# Designing a minibinder for an AAA-associated domain from Nocardia terpenica

A phenylalanine, with its flat, water-shy ring, sat on one helix of the site we are going to explore, with leucines, prolines and polar side chains around it. The target was an AAA-associated domain-containing protein from Nocardia terpenica, possibly just one domain of it, and the binder was a 75-residue minibinder.

Target sequence: PTTSTTAKQIFARAAQSNSPLISAITQTLTTTPHHQIPTAFFLNLLRRNLTDTTAQQQLRIAIDWGRYGELFDYDADDQLLIRGSVEG

Starting binder: NSEEYKEYYDKLQELIEEKGDEWDEEFEKVLNQYMKENGIESVEDLSPEDADKVMGKALLKFIPKVLAEVDEALN

Co-folded model of the target and the binder:
């Protein structure tokens, strides 16, 4: 019964500690009045200083890691990042 | 609810476009400081991991300003 939850908690701590992008996403979701934000928001900022391909790749990686760590969720149909449960 | 969200998002996108120069300046400041602290001489020497850290640090500094302005604009 040592669960994937414990591994996810360890991963989540490492991801937030080592990825300011994941931290930026998490902080933004906490701060917005709807606790969700379109992925285009981050993509538009990233692509000012990265190529389209690199910006999309960096964002996808951060989303995959953040979802695995249960820090936030992603709605692919609506292209939205959504605040994760805090103690819900 | 979707109409309120659309207004918020539309204003947010407006401000991001208006603040493009400020974003570029903040990004460049963070990039230069990061390169100096890590002994990196050229942007070409940045690893993908380094680039992620620079971008995230810049976002952490910039986004709160934009969100505060959206909130004020819609009040």
């Amino acid at each position: 019964p040592t669960t994937s939850t414990t591994a996810k908690q360890i991963f989540a701590r490492a991801a937030q500690s080592n990825s300011p992008l994941i931290s930026a996403i998490t902080q933004t979701l906490t701060t917005t009045p709807h606790h969700q934000i379109p992925t285009a928001f981050f993509l538009n900022l990233l692509r000012r200083n990265l190529t389209d391909t690199t910006a999309q790749q960096q964002l996808r990686i951060a989303i995959d890691w953040g979802r695995y760590g249960e820090l936030f969720d992603y709605d692919a149909d609506d292209q939205l990042l959504i605040r994760g449960s805090v103690e819900g | 609810n979707s109409e309120e969200y659309k207004e918020y998002y539309d204003k947010l996108q407006e401000l991001i476009e208006e603040k493009g120069d400020e974003w570029d300046e903040e990004f460049e400041k963070v990039l230069n400081q990061y390169m100096k602290e890590n002994g990196i001489e050229s942007v070409e020497d940045l690893s993908p991991e380094d680039a992620d850290k620079v971008m995230g640090k810049a976002l952490l500094k910039f986004i709160p300003k934009v969100l505060a302005e959206v909130d004020e604009a819609l009040n």

Every structure and every effect you will meet came from a computer prediction, and none was measured. Each design was built on the best one so far, which I will call the baseline, and compared with it.

## Glutamine in place of Trp23

With glutamine in place of Trp23, on the binder's first helix, the predicted affinity rose. The starting design had no reliable placement on the target, so there were no old contacts to compare. The new glutamine hydrogen-bonded to the backbone of the target's Leu45 and lay against its Arg48. A slim, flexible amide plausibly suited this polar spot better than a bulky ring. This design became the baseline.

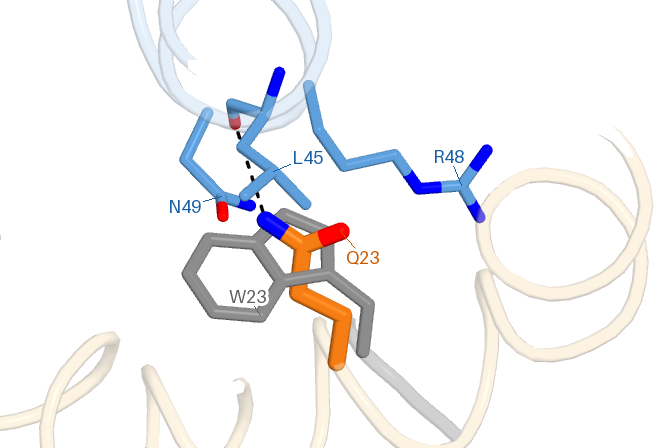
Glutamine (orange) in place of the binder's Trp23 (gray), with the target's Leu45, Arg48 and Asn49 in blue. Each close-up shows one of several predicted models, with close polar atoms joined by dashes; the text follows the consensus of the predictions, so the two can differ.

## Aspartate in place of Leu12

Next came aspartate in place of Leu12, also on the first helix, and the prediction was a large loss of affinity. The leucine had rested on that phenylalanine, the target's Phe41. With aspartate, the binder could no longer be placed with confidence. Burying a charge against an aromatic face is costly, which was the likely trouble. Leucine stayed.

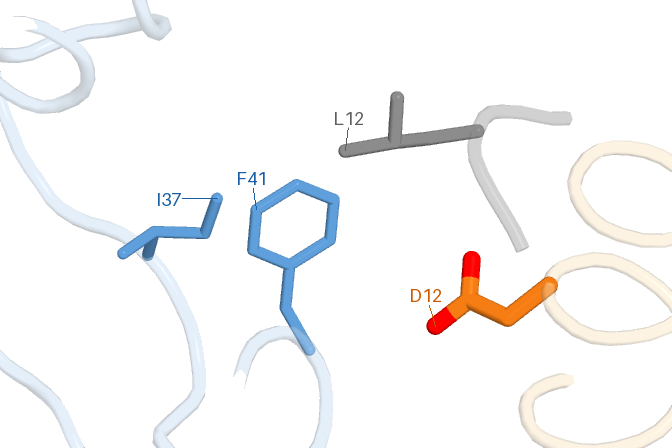
Aspartate in place of Leu12, overlaid on the earlier pose, with the target's Ile37 and Phe41.

## Asparagine in place of Tyr5, isoleucine in place of Gly56

The design with asparagine in place of Tyr5 and isoleucine in place of Gly56 was predicted to be strongly affinity-lowering. Tyr5 had leaned on the target's Pro33 and His34 and hydrogen-bonded to the histidine. Gly56, on the binder's second helix, had only grazed the target's Pro20 and Leu21. No trustworthy pose remained. The lost ring or the added bulk could each have been responsible, and neither edit was kept.

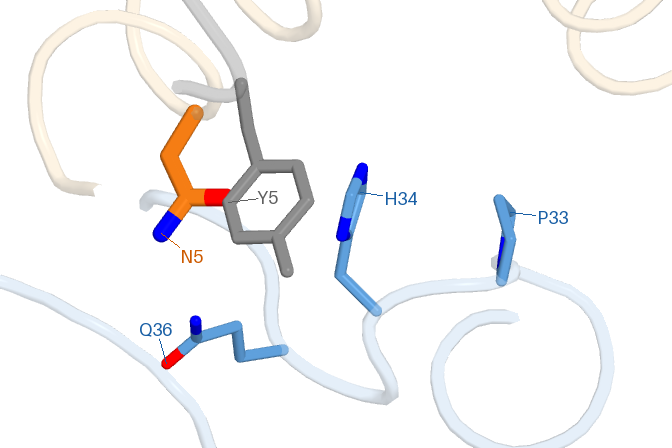
Asparagine in place of Tyr5, with the target's Pro33, His34 and Gln36.

## Glycine in place of Asp52, glutamine in place of Leu59

With glycine in place of Asp52 and glutamine in place of Leu59, the modelled binder bound far less favorably than the baseline. On the second helix, Asp52 had touched and hydrogen-bonded to the target's Gln58, while Leu59 had met the target's Leu45. The variant's position was uncertain. Glycine removes a polar side chain and tends to loosen a helix, and glutamine makes an oily contact polar, so either might have hurt. Both were dropped.

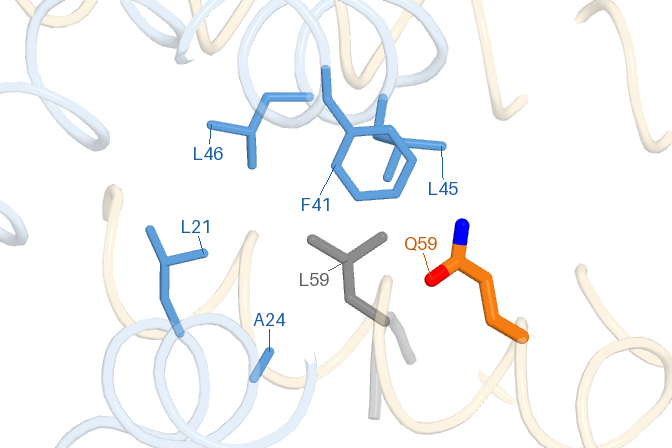
Glutamine in place of Leu59, overlaid on the earlier pose, with the target's Leu21, Ala24, Phe41, Leu45 and Leu46.

## Threonine in place of Tyr8

For threonine in place of Tyr8, predicted affinity was severely compromised. The tyrosine, on the first helix, had lain against the target's Pro33, and without it no dependable pose emerged. Aromatic rings pair well with proline rings, and a short threonine probably could not reach across. The baseline stood.

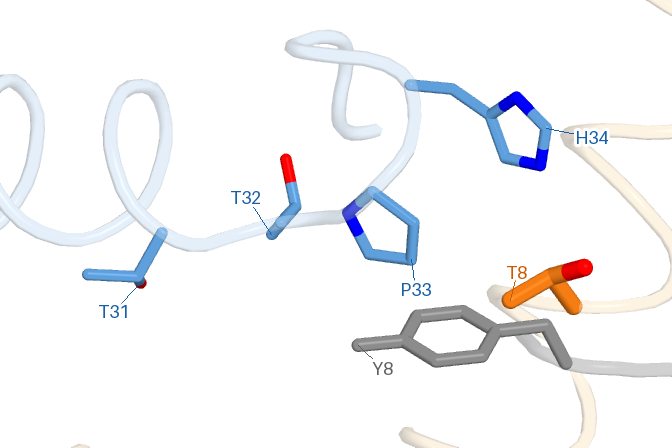
Threonine in place of Tyr8, with the target's Thr31, Thr32, Pro33 and His34.

## Glycine in place of Gln13

Modelling suggested that, with glycine in place of Gln13, the binder retained about the same affinity. The glutamine had hydrogen-bonded to the target's Asn44 from the first helix, and glycine made no lasting contact. Notice that a hydrogen bond vanished at little cost, perhaps because water could serve Asn44 equally well. With nothing gained, glutamine remained.

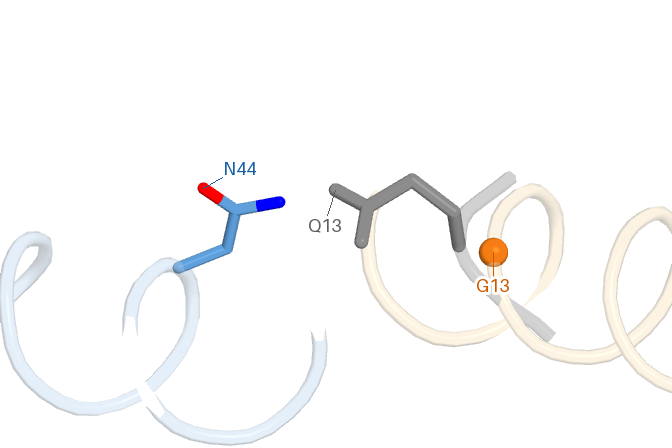
Glycine in place of Gln13, with the target's Asn44.

## Glutamate in place of Lys57

When the binder carried glutamate in place of Lys57, its predicted affinity held roughly steady. Both side chains reached from the second helix to the target's Pro20. Elsewhere, the binder's Tyr9 picked up the target's Thr32, and its Tyr5 lost the hydrogen bond to the target's His34. Since reversing the charge mattered so little, the proline probably met only the side chain's carbon stem. The edit was not adopted.

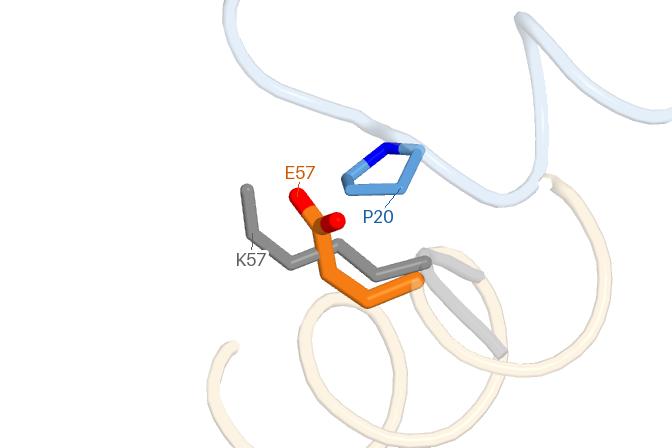
Glutamate in place of Lys57, with the target's Pro20.

## Isoleucine in place of Ala51

Now take isoleucine in place of Ala51, for which the prediction was a large gain of affinity. Alanine, on the second helix, had made no consistent contact, whereas isoleucine nestled against the target's Leu50 and Gln58. The larger hydrophobic side chain apparently filled unused space.

The neighbours shifted too. The backbone of the binder's Pro48 gained a hydrogen bond to the target's Gln58. The binder's Asp52 stopped packing against that glutamine and now touched and hydrogen-bonded to the target's Ser19, while the binder's Met55 left the target's Asn49. This design became the baseline.

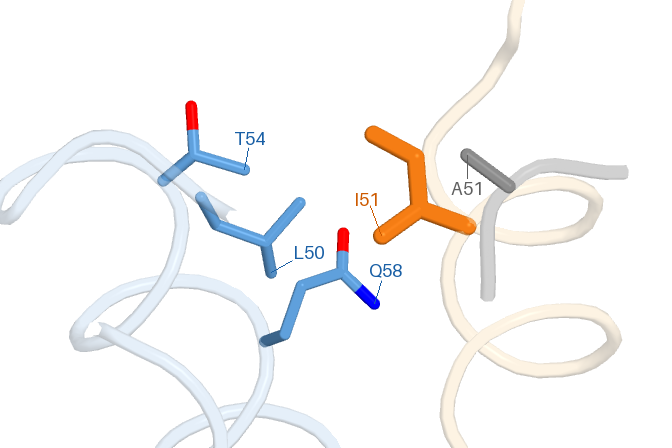
Isoleucine in place of Ala51, with the target's Leu50, Thr54 and Gln58.

## Tryptophan in place of Tyr8, arginine in place of Lys57

The variant with tryptophan in place of Tyr8 and arginine in place of Lys57 was predicted to be affinity-enhancing. Both residues kept their partners on the target: Thr32 and Pro33 for position 8, and Pro20 for position 57. The binder's Tyr5 took over a hydrogen bond to the backbone of the target's Gln36 from its Tyr9, which moved from the target's Ile37 to Phe41. A salt bridge between the binder's Asp21 and the target's Arg48 disappeared.

A broader ring may have covered the proline better, which would fit the threonine result, but neither edit was tested alone. Both went into the new baseline.

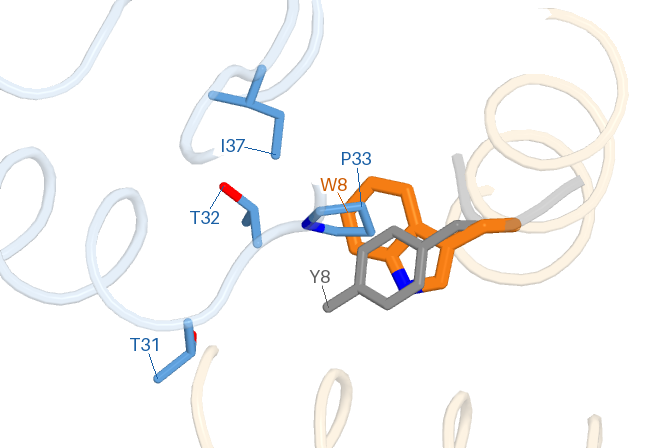
Tryptophan in place of Tyr8, with the target's Thr31, Thr32, Pro33 and Ile37.

## Glutamate in place of Gln13

With glutamate in place of Gln13, the modelled binder bound about as favorably as the baseline. By now the glutamine merely brushed the target's Phe41 and Asn44, and glutamate had no persistent partner. As with glycine, the position seemed to contribute little, and it was left as it was.

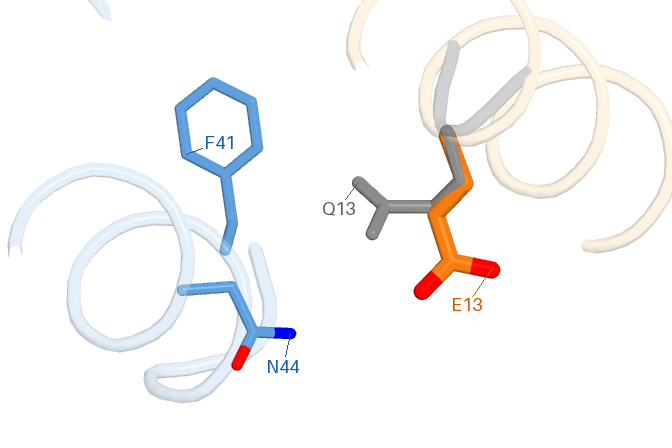
Glutamate in place of Gln13, with the target's Phe41 and Asn44.

## Valine in place of Leu12

For valine in place of Leu12, predicted affinity was essentially unaltered. Valine still sat on the target's Phe41, and the binder's Trp8 gained a contact with the target's Ile37. Set that beside the aspartate: being nonpolar seemed to matter more here than leucine's exact length. The baseline kept leucine.

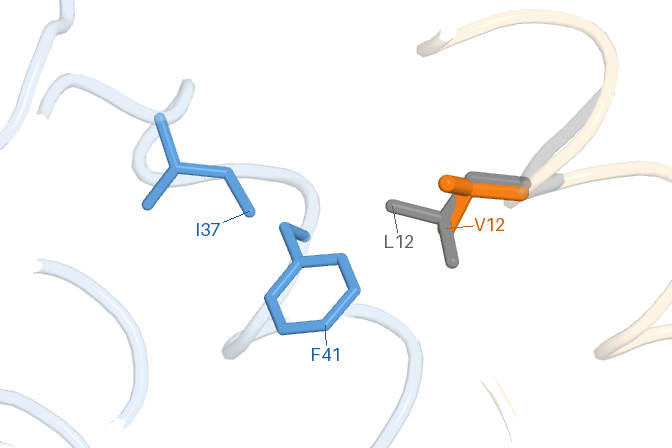
Valine in place of Leu12, with the target's Ile37 and Phe41.

## Proline in place of Leu12, glutamate in place of Leu60

Given proline in place of Leu12 and glutamate in place of Leu60, modelling suggested that the binder lost much of its affinity. Leu12 had covered the target's Phe41, and Leu60, on the second helix, had spanned the target's Pro20, Ser23, Ala24 and Gln27. The variant found no convincing placement. Proline disrupts helices, and glutamate brought charge to a closely packed spot, but their effects could not be separated. Both were discarded.

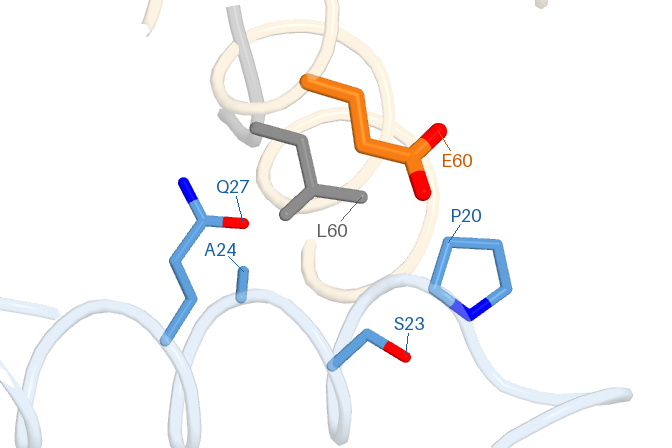
Glutamate in place of Leu60, overlaid on the earlier pose, with the target's Pro20, Ser23, Ala24 and Gln27.

## Leucine in place of Gln23, valine in place of Gly56

When the binder carried leucine in place of Gln23 and valine in place of Gly56, its predicted affinity fell sharply. Leucine still met the target's Arg48 but lacked the hydrogen bond to the target's Leu45 backbone. Valine pressed on the target's Pro20 and Leu21, where glycine had only skimmed them and Ala24.

Other contacts rearranged. The binder's Asp52, Met55 and Leu59 gained packing against the target's Gln58, Asn49 and Leu46, respectively. However, the binder's Asp24 lost its hydrogen bond to the target's Asn49, and its Pro48 and Ile51 both let go of the target's Gln58. Valine may have wedged the helix out of position, or the missing amide may have been the cost. Neither edit was carried forward.

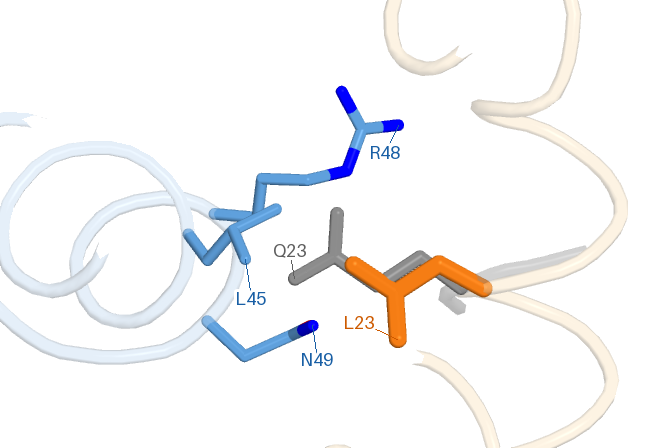
Leucine in place of Gln23, with the target's Leu45, Arg48 and Asn49.

## Valine in place of Phe27

For valine in place of Phe27, on the first helix, the prediction was no real change in affinity. Both residues lay against the target's Asn49, so the ring appeared dispensable. The binder's Gln23 gained a hydrogen bond to that asparagine, its Met55 touched it again, and its Asp21 regained the salt bridge with the target's Arg48. Why these additions brought no benefit was unclear. Phenylalanine stayed.

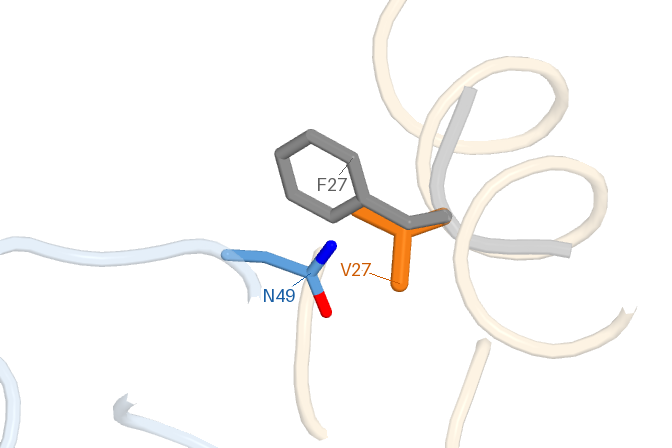
Valine in place of Phe27, with the target's Asn49.

## Tryptophan in place of Leu12, valine in place of Gly56

The variant with tryptophan in place of Leu12 and valine in place of Gly56 was predicted to be strongly affinity-lowering. Leucine had packed against the target's Phe41, glycine had skimmed the target's Pro20, Leu21 and Ala24, and now no reliable pose survived. Crowding at either site was plausible. Every design that enlarged position 56 had fared far worse, though always alongside another edit. The baseline was unchanged.

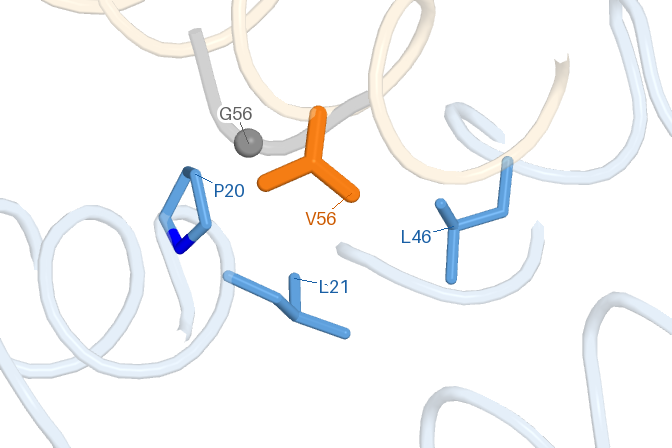
Valine in place of Gly56, with the target's Pro20, Leu21 and Leu46.

## Valine in place of Arg57

With valine in place of Arg57, the modelled binder bound about as favorably as the baseline. Valine touched the target's Pro20, as lysine, glutamate and arginine had. This tolerance suggested, indirectly, that the earlier paired gain owed more to Trp8 than to Arg57. Arginine was retained.

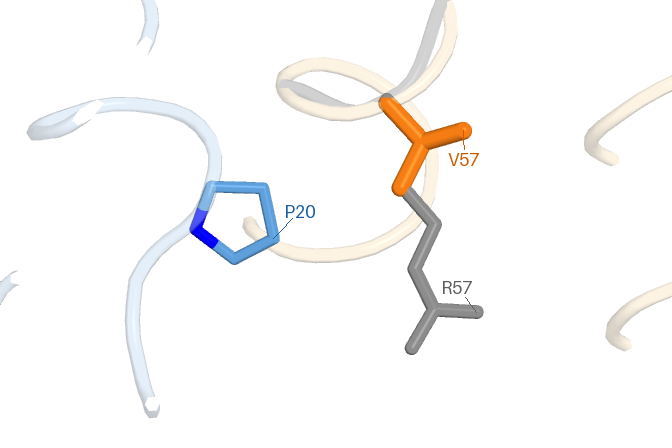
Valine in place of Arg57, with the target's Pro20.

## What this target wants from a binder

The best design carried glutamine in place of Trp23, isoleucine in place of Ala51, tryptophan in place of Tyr8 and arginine in place of Lys57. It was predicted to bind far better than the start, with a confidently modelled interface.

Final binder: NSEEYKEWYDKLQELIEEKGDEQDEEFEKVLNQYMKENGIESVEDLSPEDIDKVMGRALLKFIPKVLAEVDEALN

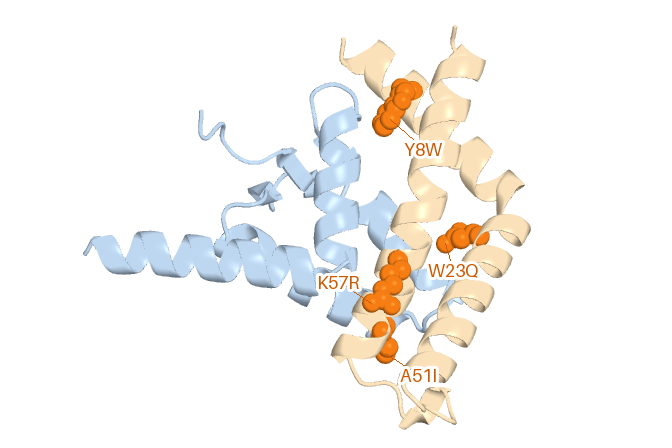
The whole final complex, with the target pale blue, the binder pale orange and the side chains that differ from the start as orange spheres.

The predictions favored nonpolar cover for the target's Phe41 and Leu45. Leucine or valine served at binder position 12, and the binder's Tyr9, Ile16, Leu59, Phe62 and Ile63 completed that patch, though none of those five was tested alone. The binder's Leu60 covered the neighbouring target helix around Ala24.

On the flanks, the predictions favored a large aromatic at binder position 8, against the target's Pro33, and a hydrophobic side chain such as isoleucine at 51, against the target's Leu50 and Gln58. At binder position 23 they favored glutamine, able to hydrogen-bond to the target's Leu45 backbone. The binder's Tyr5, Asp24 and Asp52 supplied further polar contacts in the model, while positions 13, 27 and 57 tolerated the replacements tried.

The clearest predicted liabilities were aspartate at binder position 12 and a short polar residue at 8. On the weaker evidence of paired edits, the predictions also argued against proline or tryptophan at 12, replacing Tyr5 or Asp52, making Leu59 or Leu60 polar, and adding bulk at Gly56.